User: What surface of the target does this antibody Fv cover?

Reply: The target is a four helix bundle protein from Cytophagales, possibly one domain of it. The Fv lies across a mostly helical surface where charged side chains mix with nonpolar patches. Every structure and binding change here comes from a model's prediction, and none is measured.

User: The target sequence is: MDNAMEDTVNEFWVLEPGAVYEQKPNAILDKSFAFAIRIIKLHKWLHKKHIDIAPLAKQVLRSGTSIGANAEEADAAFTKKEFASKLGISLKEAKETRYWLRLLHATEYIDEAMFTSLHTDTNELMRLLIAILKTTRESLR

The starting design is: VH: EVKLVESGGGLVKPGGSLKLSCTASGISDNTKPMSWVRQIPEKRLEWVASIEYRGSTNYPDSVKGRFTISRDNVRNILYLQMSSLRSEDTALYYCARDTGFAYWGQGTLVTVSS VL: DIVMTQAAFSNPVTLGTSASISCRSTKSFVYEDDIQGLYWYLQKPGQSPQLLIYQASIRYSGVPDRFSSSGSGTDFTLRISRVEAEDVGVYYCAQDLVFPVTFGGGTKLEIK

In silico complex, binder last:
């Protein structure tokens, strides 16, 4: 019963033999969804505590939630080329989010504990996305 | 302020089953991954299982098929159902939270012996 | 599986001096930007492990600046400047780059 919502994963997520590490597409979709929730909470907190940085907080909200949104679009792709294009956007959004988090930390809008928590999550997502894209792009040659 | 408390460890015979629990308190955010890591006293740490917010799981081959991790996001409880236990499963089992195992409990001892 | 290798003991050190702890992996960590999945932990006597360093070089929140880590590829070093009595314990490296997550065997830091 509890596995029914994971049985429609796009075949393009399948890791090629000899990959550096095992990747499961439901884990990435799950991780990016959970990350989006944390970004929404960060945005609410910044809006309440630091209204003066609201324009930047809006940028973090957009980029941080777009990681999962584009991964979901990649899951719906009809071709490997479309899949790689959408997942590439997810990676770019993750890099942008990491930049914003570093900036918020450097300007003391978020403390070290909050930064470390989100920064670790963002780097994990980036590692997974880079690995999948490498495999997918190699298979398109 | 984040506190993880494991329970359910004990003595069990080879082939037996045991269910571990970990209660998390001081948590304002239940979206982080949770994991079990075990340690044979004064020896290597070994990752055992991880579970994501929406239930995606991952296991090393040493326990795959024998152990099942699960979580209750409302009560903030992590579980490990262990079956077909072997003597090499004897260890102190830690509950851990966050990527990179940022938070650890005190551990609960599992002894598999005839 | 990636094997993480550490010596079981560091050379004993005098309080206030520097110590170095090495970790070697069987696979090279070749990635862009500081996203290496290498971690350092300290397990003090009778305690659970505590995270010191994530992403190979970044101190976790609350970790004193006398702890630093460097390295790339297959070789990584944790350096402790001005060693204090509370630094006694076993230091573990770990990787989460390649599944499954694996830990080193631990290096015990000893004070003269």

Which residues face each other?

Reply: Numbering is sequential along each chain. I label binder residues VH or VL, and unlabelled ones are the target's. VH covers the stretch from Ala27 to Lys41 and reaches Ser117, Asp121 and Glu124, while VL lies along Glu112 to Arg127. Each design is compared with the parent sequence, the best so far.

User: How does VH Lys32Arg + VH Arg54Val + VL Tyr31Ile + VL Asp33Glu look for binding?

Reply: Poor: predicted binding deteriorates sharply. VH Arg32 keeps the lysine's salt bridge to Asp121 but loses its hydrogen bonds to Ser117. In CDR-H2, backbone hydrogen bonds from VH positions 54 and 55 to Asp30 disappear. VL Ile31 loses a faint contact with Ile130, and VL Glu33 gains a salt bridge to Lys95. The lost hydrogen bonds may outweigh that gain.

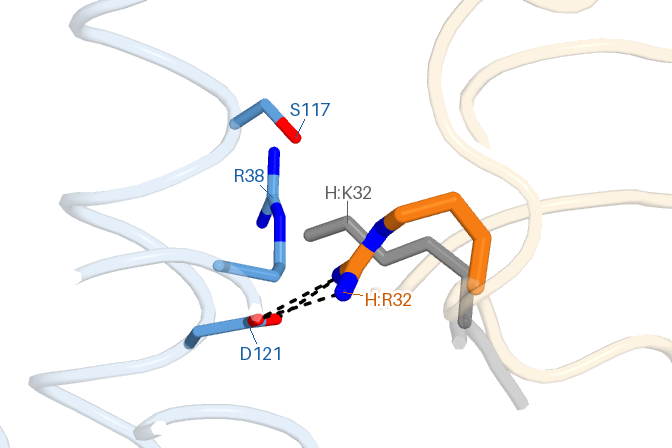
VH Lys32Arg beside Arg38, Ser117 and Asp121, with the old side chain gray, the new one orange and target residues blue. The close-ups each come from a single predicted structure, whose polar contacts are dashed; the text counts only contacts that most of the models share.

User: What consequence does VH Ser56Arg + VL Asp34Ile + VL Ile35His + VL Phe99Asn have?

Reply: Predicted binding becomes much weaker, and the model finds no reliable placement for the Fv. In the parent, VH Ser56 hydrogen-bonds to Asp30, and VL Ile35 rests against Asn123, Met126 and Arg127, while the other two positions contribute little contact. Arginine may be too bulky for the serine's place, but no substitution is isolated.

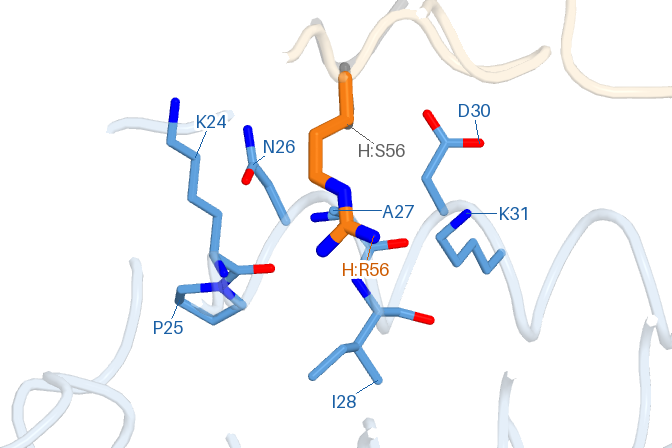
VH Ser56Arg near Ala27, Asp30 and Lys31, overlaid on the parent's pose.

User: Is VH Asp29Thr + VL Ser61Asp + VL Asp96Ser likely to hurt the interaction?

Reply: Yes, it is predicted to hurt badly, again leaving the pose uncertain. It removes the charges that pair VH Asp29 with Lys41 and VL Asp96 with Arg127. It also puts an acid at VL position 61, beside Glu112, where repulsion is plausible.

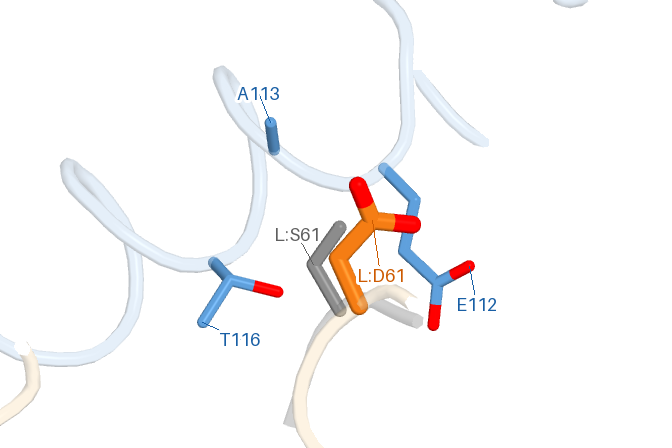
VL Ser61Asp near Glu112, Ala113 and Thr116, overlaid on the parent's pose.

User: Does VL Ile58Asn improve binding?

Reply: Yes, predicted binding improves, and this becomes the parent sequence. Either side chain at this CDR-L2 position only grazes His119, so direct contact does not explain the gain. Nearby, VL Gln55 now lies against Thr120 and hydrogen-bonds to its backbone, and VL Asp96 gains a backbone hydrogen bond with Arg127. The benefit may be indirect.

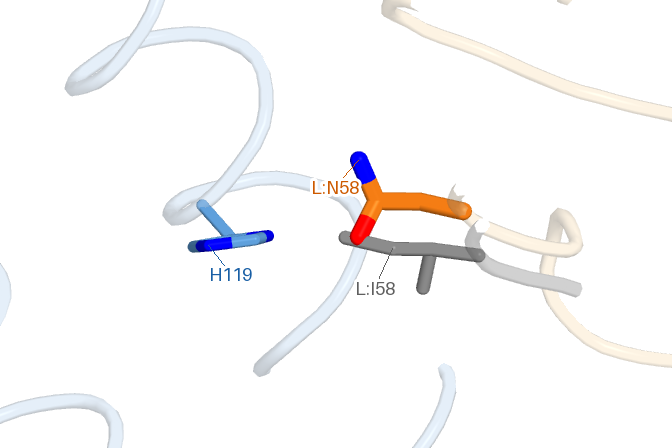
VL Ile58Asn beside His119.

User: Can you tell me whether VH Glu52Arg + VH Ser56Lys + VL Tyr31Phe + VL Gly37Ser improves or worsens binding?

Reply: It worsens predicted binding greatly, with no dependable pose. VH Glu52 forms a salt bridge with Lys31 in the parent, so arginine there would face a like charge. Lysine also replaces the small VH Ser56 hydroxyl that bonds to Asp30. The VL positions have little contact to lose, which makes the VH substitutions the likelier cause.

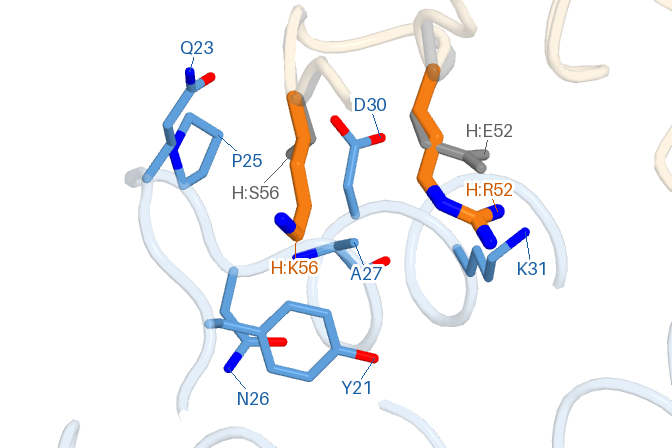
VH Ser56Lys and VH Glu52Arg near Asp30 and Lys31, overlaid on the parent's pose.

User: How does VL Phe99Leu look?

Reply: Unremarkable, with predicted binding about unchanged. The phenylalanine in CDR-L3 has no stable contact. Leucine reaches Gln23, and VL Leu97 now meets Val20, but these additions seem to count for little. The parent stays.

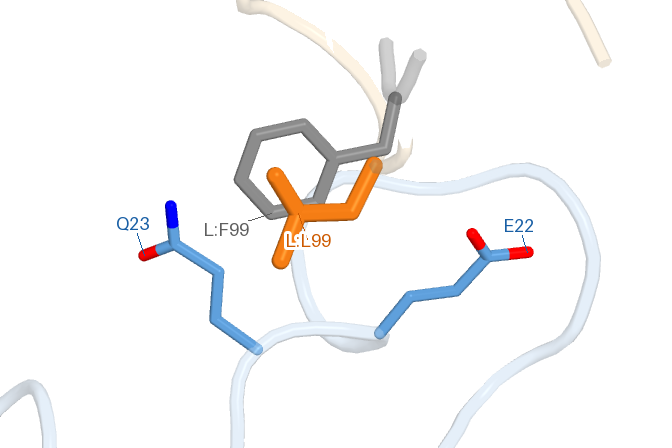
VL Phe99Leu near Glu22 and Gln23.

User: What does VH Glu52Asp do to binding?

Reply: Predicted binding becomes much weaker, and the Fv has no trustworthy pose. The glutamate lies against Asp30 and Lys31 and pairs with the lysine. Aspartate has the same charge but is one methylene shorter, so it may fail to reach Lys31 while still being repelled by Asp30. Even a conservative substitution can be costly.

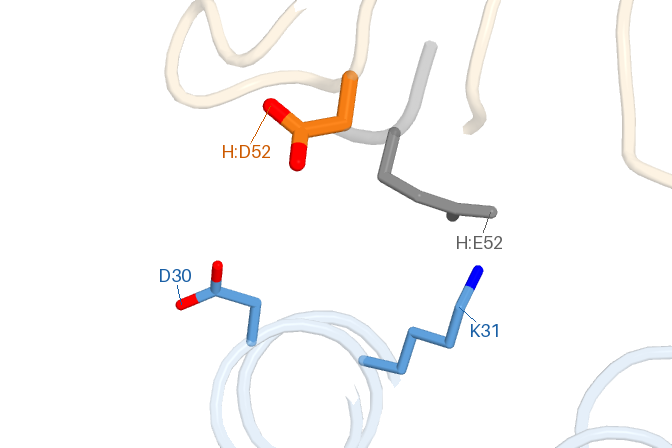
VH Glu52Asp beside Asp30 and Lys31.

User: Is VH Lys32His + VH Asp98Glu + VL Asp33Glu likely to hurt?

Reply: No, it is predicted to help, and all three carry forward. VH His32 gives up the lysine's bonds to Ser117 and Asp121, but stays against Arg38 without a full positive charge. In CDR-H3, the longer VH Glu98 reaches Ser117, where aspartate has no lasting contact, and VH Thr99 gains a hydrogen bond to Asp121. VL Glu33 keeps a salt bridge to Arg98 and adds Lys95. Less repulsion and longer reach could both contribute.

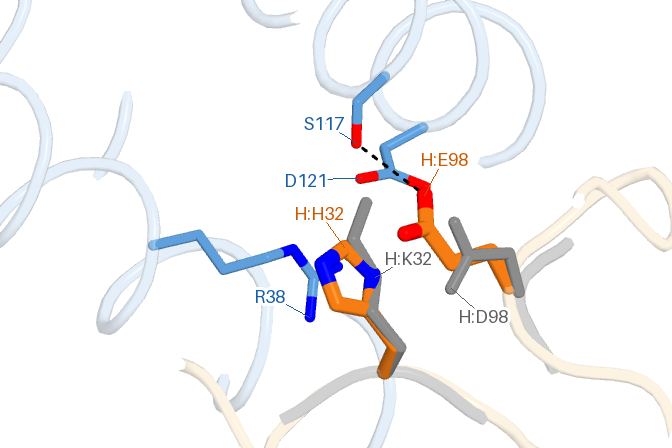
VH Lys32His and VH Asp98Glu near Arg38, Ser117 and Asp121.

User: Does VL Tyr54Ala + VL Leu97Glu + VL Phe99Leu + VL Pro100Arg improve binding?

Reply: Yes, the prediction improves, making this the parent sequence. Alanine at framework position VL 54 gives up the tyrosine's packing along Thr116, His119 and Thr120 and its hydrogen bond to His119. VL Glu97 keeps a backbone hydrogen bond with Arg127, and VL position 100 makes no stable contact either way. VL Leu99 now nestles against Leu15 and Leu128, with VL Val98 joining it on Leu15. That hydrophobic packing may help, but Phe99Leu alone is neutral in an earlier parent, so it probably depends on the other substitutions.

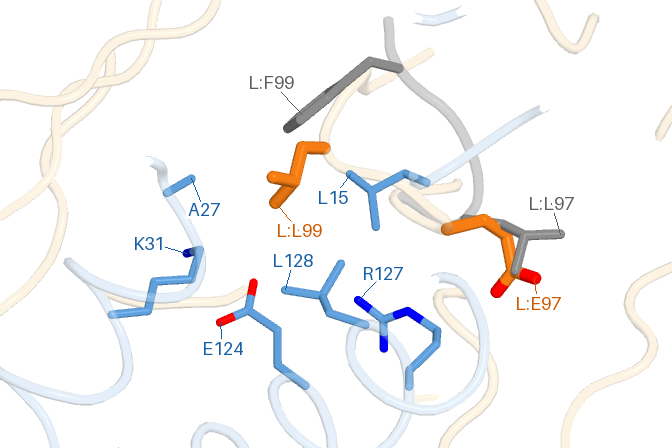
VL Phe99Leu and VL Leu97Glu near Leu15, Arg127 and Leu128, with the earlier binder overlaid on the new pose.

User: Does VL Ser61Ala + VL Glu97Tyr + VL Val98Ser + VL Leu99Met improve or worsen binding?

Reply: Neither: it looks neutral in the prediction, so the parent stays. VL Ala61 loses Thr116, and VL Ser98 loosens the contact with Leu15 and Glu16. However, VL Tyr97 picks up Glu16 and keeps the backbone bond with Arg127, while VL Met99 holds Leu128 and trades Leu15 for Tyr21 and Ala27. Gains and losses may cancel.

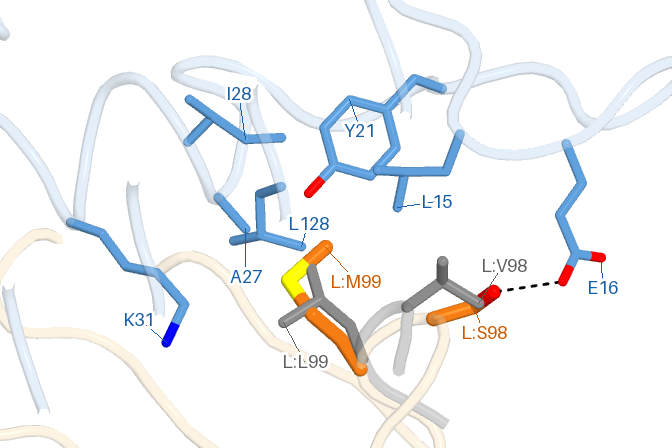
VL Leu99Met and VL Val98Ser near Leu15, Glu16, Tyr21 and Leu128.

User: How does VH Arg54Tyr + VH Gly55Asn + VH Ser56Ala + VH Thr99Val look?

Reply: Poor, with a large drop in predicted binding. VH positions 54 to 56 all lose their hydrogen bonds to Asp30. VH Val99 still sits against Thr120 and Glu124, but lacks the hydroxyl that bonds threonine to Asp121 and Glu124. Packing alone seems a poor replacement for hydrogen bonds at these acids.

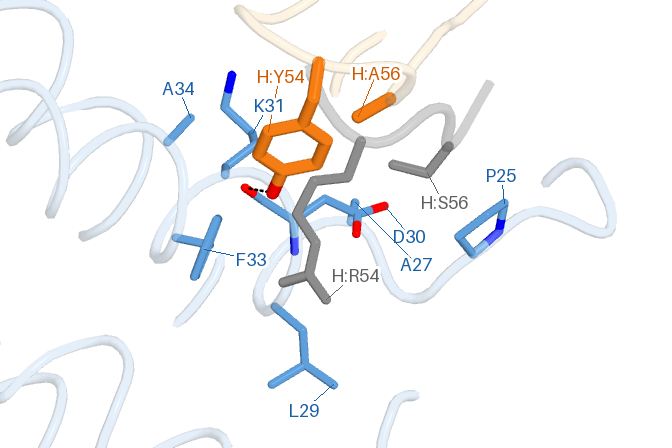
VH Arg54Tyr and VH Ser56Ala near Pro25, Asp30 and Phe33.

User: What consequence does VH Tyr53Leu + VH Ser56Asp + VL Gly37Lys + VL Leu99Thr have?

Reply: Predicted binding becomes far weaker. VH Leu53 retains Ala34 but loses the tyrosine's contact with Phe33 and Ile37. VH Asp56 replaces hydrogen bonds to Asp30 with a like charge, and VL Lys37 brings a positive charge against Arg127. VL Thr99 leaves Leu15 and Leu128. Repulsion and lost packing are both plausible causes.

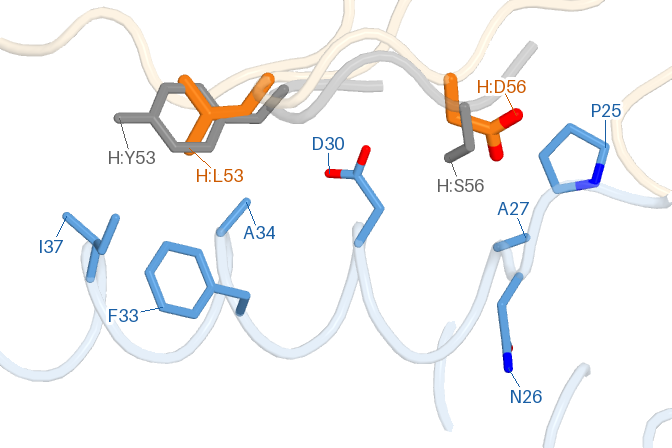
VH Ser56Asp and VH Tyr53Leu near Asp30, Phe33, Ala34 and Ile37.

User: Is VL Gly37Ser likely to hurt?

Reply: No, the predicted interaction stays about the same. Serine makes fuller contact with Arg127 than glycine does, while VL Ile35 loses its backbone hydrogen bond to that residue. A small neutral side chain appears tolerated, but the parent keeps glycine.

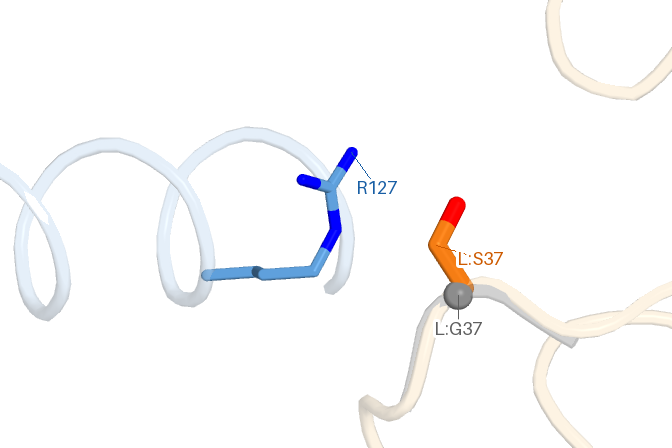
VL Gly37Ser beside Arg127.

User: Does VH Pro33Val + VH Thr57Val + VH Thr99Asp + VL Ile35Phe improve binding?

Reply: No, it makes predicted binding much worse. VH position 33 only brushes Lys31 either way, and VH Val57 loses a side-chain hydrogen bond to Gln23. VH Asp99 leaves Thr120, Asp121 and Glu124 for Ser117, which VH Glu98 releases. An acid may suit that acidic patch poorly. VL Phe35 adds contact with Arg98 and Ile130, yet the larger footprint does not rescue the design.

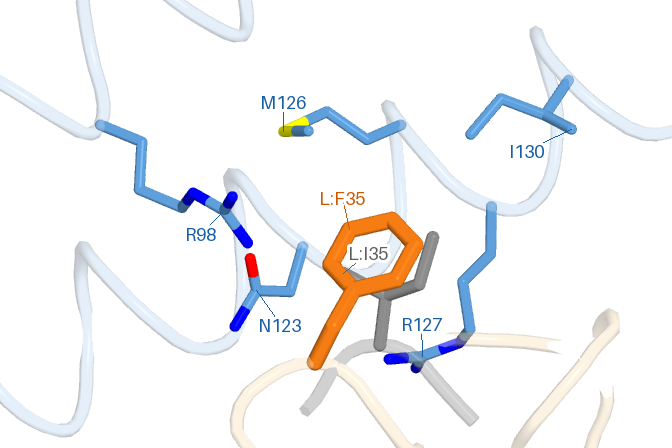
VL Ile35Phe near Arg98, Asn123, Met126, Arg127 and Ile130.

User: Can you tell me whether VL Tyr31Phe improves or worsens binding?

Reply: Neither, according to the prediction, and the parent stays. Without the hydroxyl, this CDR-L1 ring settles against Arg127 and Ile130, where tyrosine has no consistent contact. Elsewhere, VH Thr57 loses its backbone bond with Gln23 and VL Val98 shifts from Leu15 to Leu128, perhaps offsetting the gain.

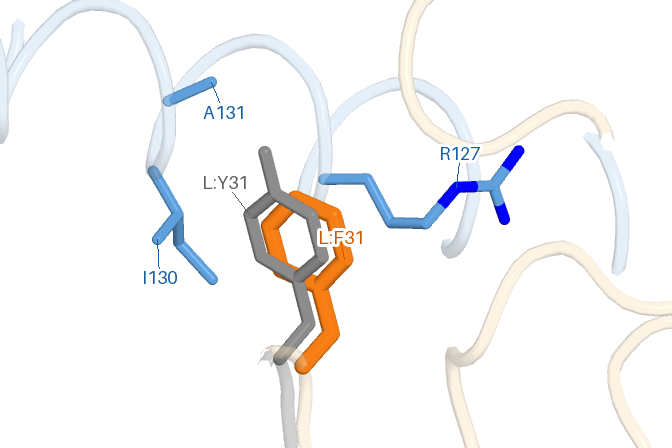
VL Tyr31Phe near Arg127, Ile130 and Ala131.

User: How does VH Thr31His + VH Thr99Lys + VL Ile35Glu + VL Ser61Ile look?

Reply: Poor: predicted binding falls steeply. VH His31 gains a hydrogen bond to Lys41 but loses Ala34 and the threonine's bonds to Arg38. VH Lys99 pairs with Glu124, yet loses Asp121 and approaches the like charge of Lys31. VL Glu35 pairs with Arg98 but loses packing on Asn123 and Arg127, and VL Ile61 retains only Ala113. The new salt bridges apparently cannot make up for the lost fit.

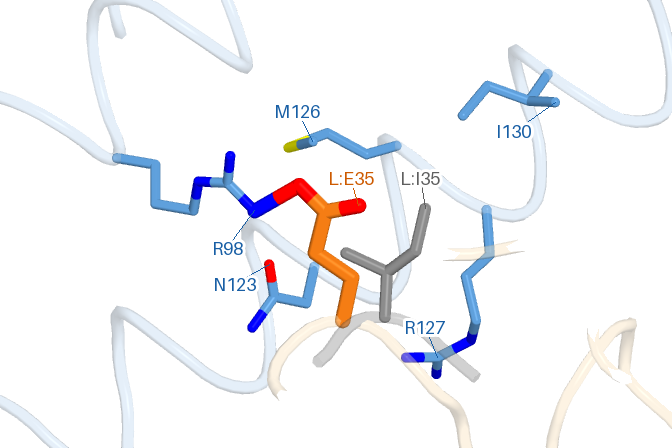
VL Ile35Glu near Arg98, Asn123, Met126 and Arg127.

User: Which design is best overall?

Reply: The one carrying VH Lys32His + VH Asp98Glu + VL Asp33Glu + VL Tyr54Ala + VL Ile58Asn + VL Leu97Glu + VL Phe99Leu + VL Pro100Arg. It is predicted to bind far better than the starting design, with a confidently modelled interface.

Its sequence is: VH: EVKLVESGGGLVKPGGSLKLSCTASGISDNTHPMSWVRQIPEKRLEWVASIEYRGSTNYPDSVKGRFTISRDNVRNILYLQMSSLRSEDTALYYCARETGFAYWGQGTLVTVSS VL: DIVMTQAAFSNPVTLGTSASISCRSTKSFVYEEDIQGLYWYLQKPGQSPQLLIAQASNRYSGVPDRFSSSGSGTDFTLRISRVEAEDVGVYYCAQDEVLRVTFGGGTKLEIK

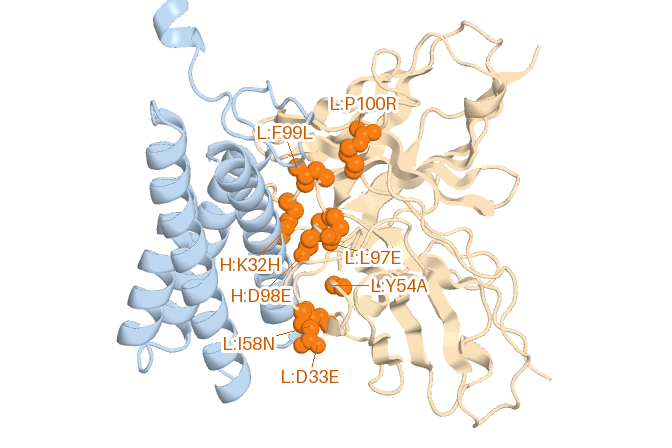
The whole final complex, with the target pale blue, the binder pale orange and side chains that differ from the start as orange spheres.

User: What does this target want from a binder?

Reply: The predictions favor a CDR-H2 that holds Asp30 through backbone hydrogen bonds and a small hydroxyl at VH 56, with an aromatic at VH 53 covering Phe33, Ala34 and Ile37. The clearest single requirement is glutamate at VH 52, long enough to reach Lys31. They also favor an acid at VH 29 for Lys41, and threonines at VH 31 for Arg38 and VH 99 for Asp121 and Glu124. Histidine at VH 32 and glutamate at VH 98 accompany a predicted gain.

On VL, they favor asparagine over isoleucine at 58, a nonpolar residue at 35 against Met126, backbone hydrogen bonds with Arg127, and leucine or methionine at 99 against Leu128.

Avoid shortening VH Glu52. The predictions also argue against replacing VH Ser56 or VH Thr99 and against like charges beside Asp30, Lys31 or Arg127, though that evidence comes from combined substitutions.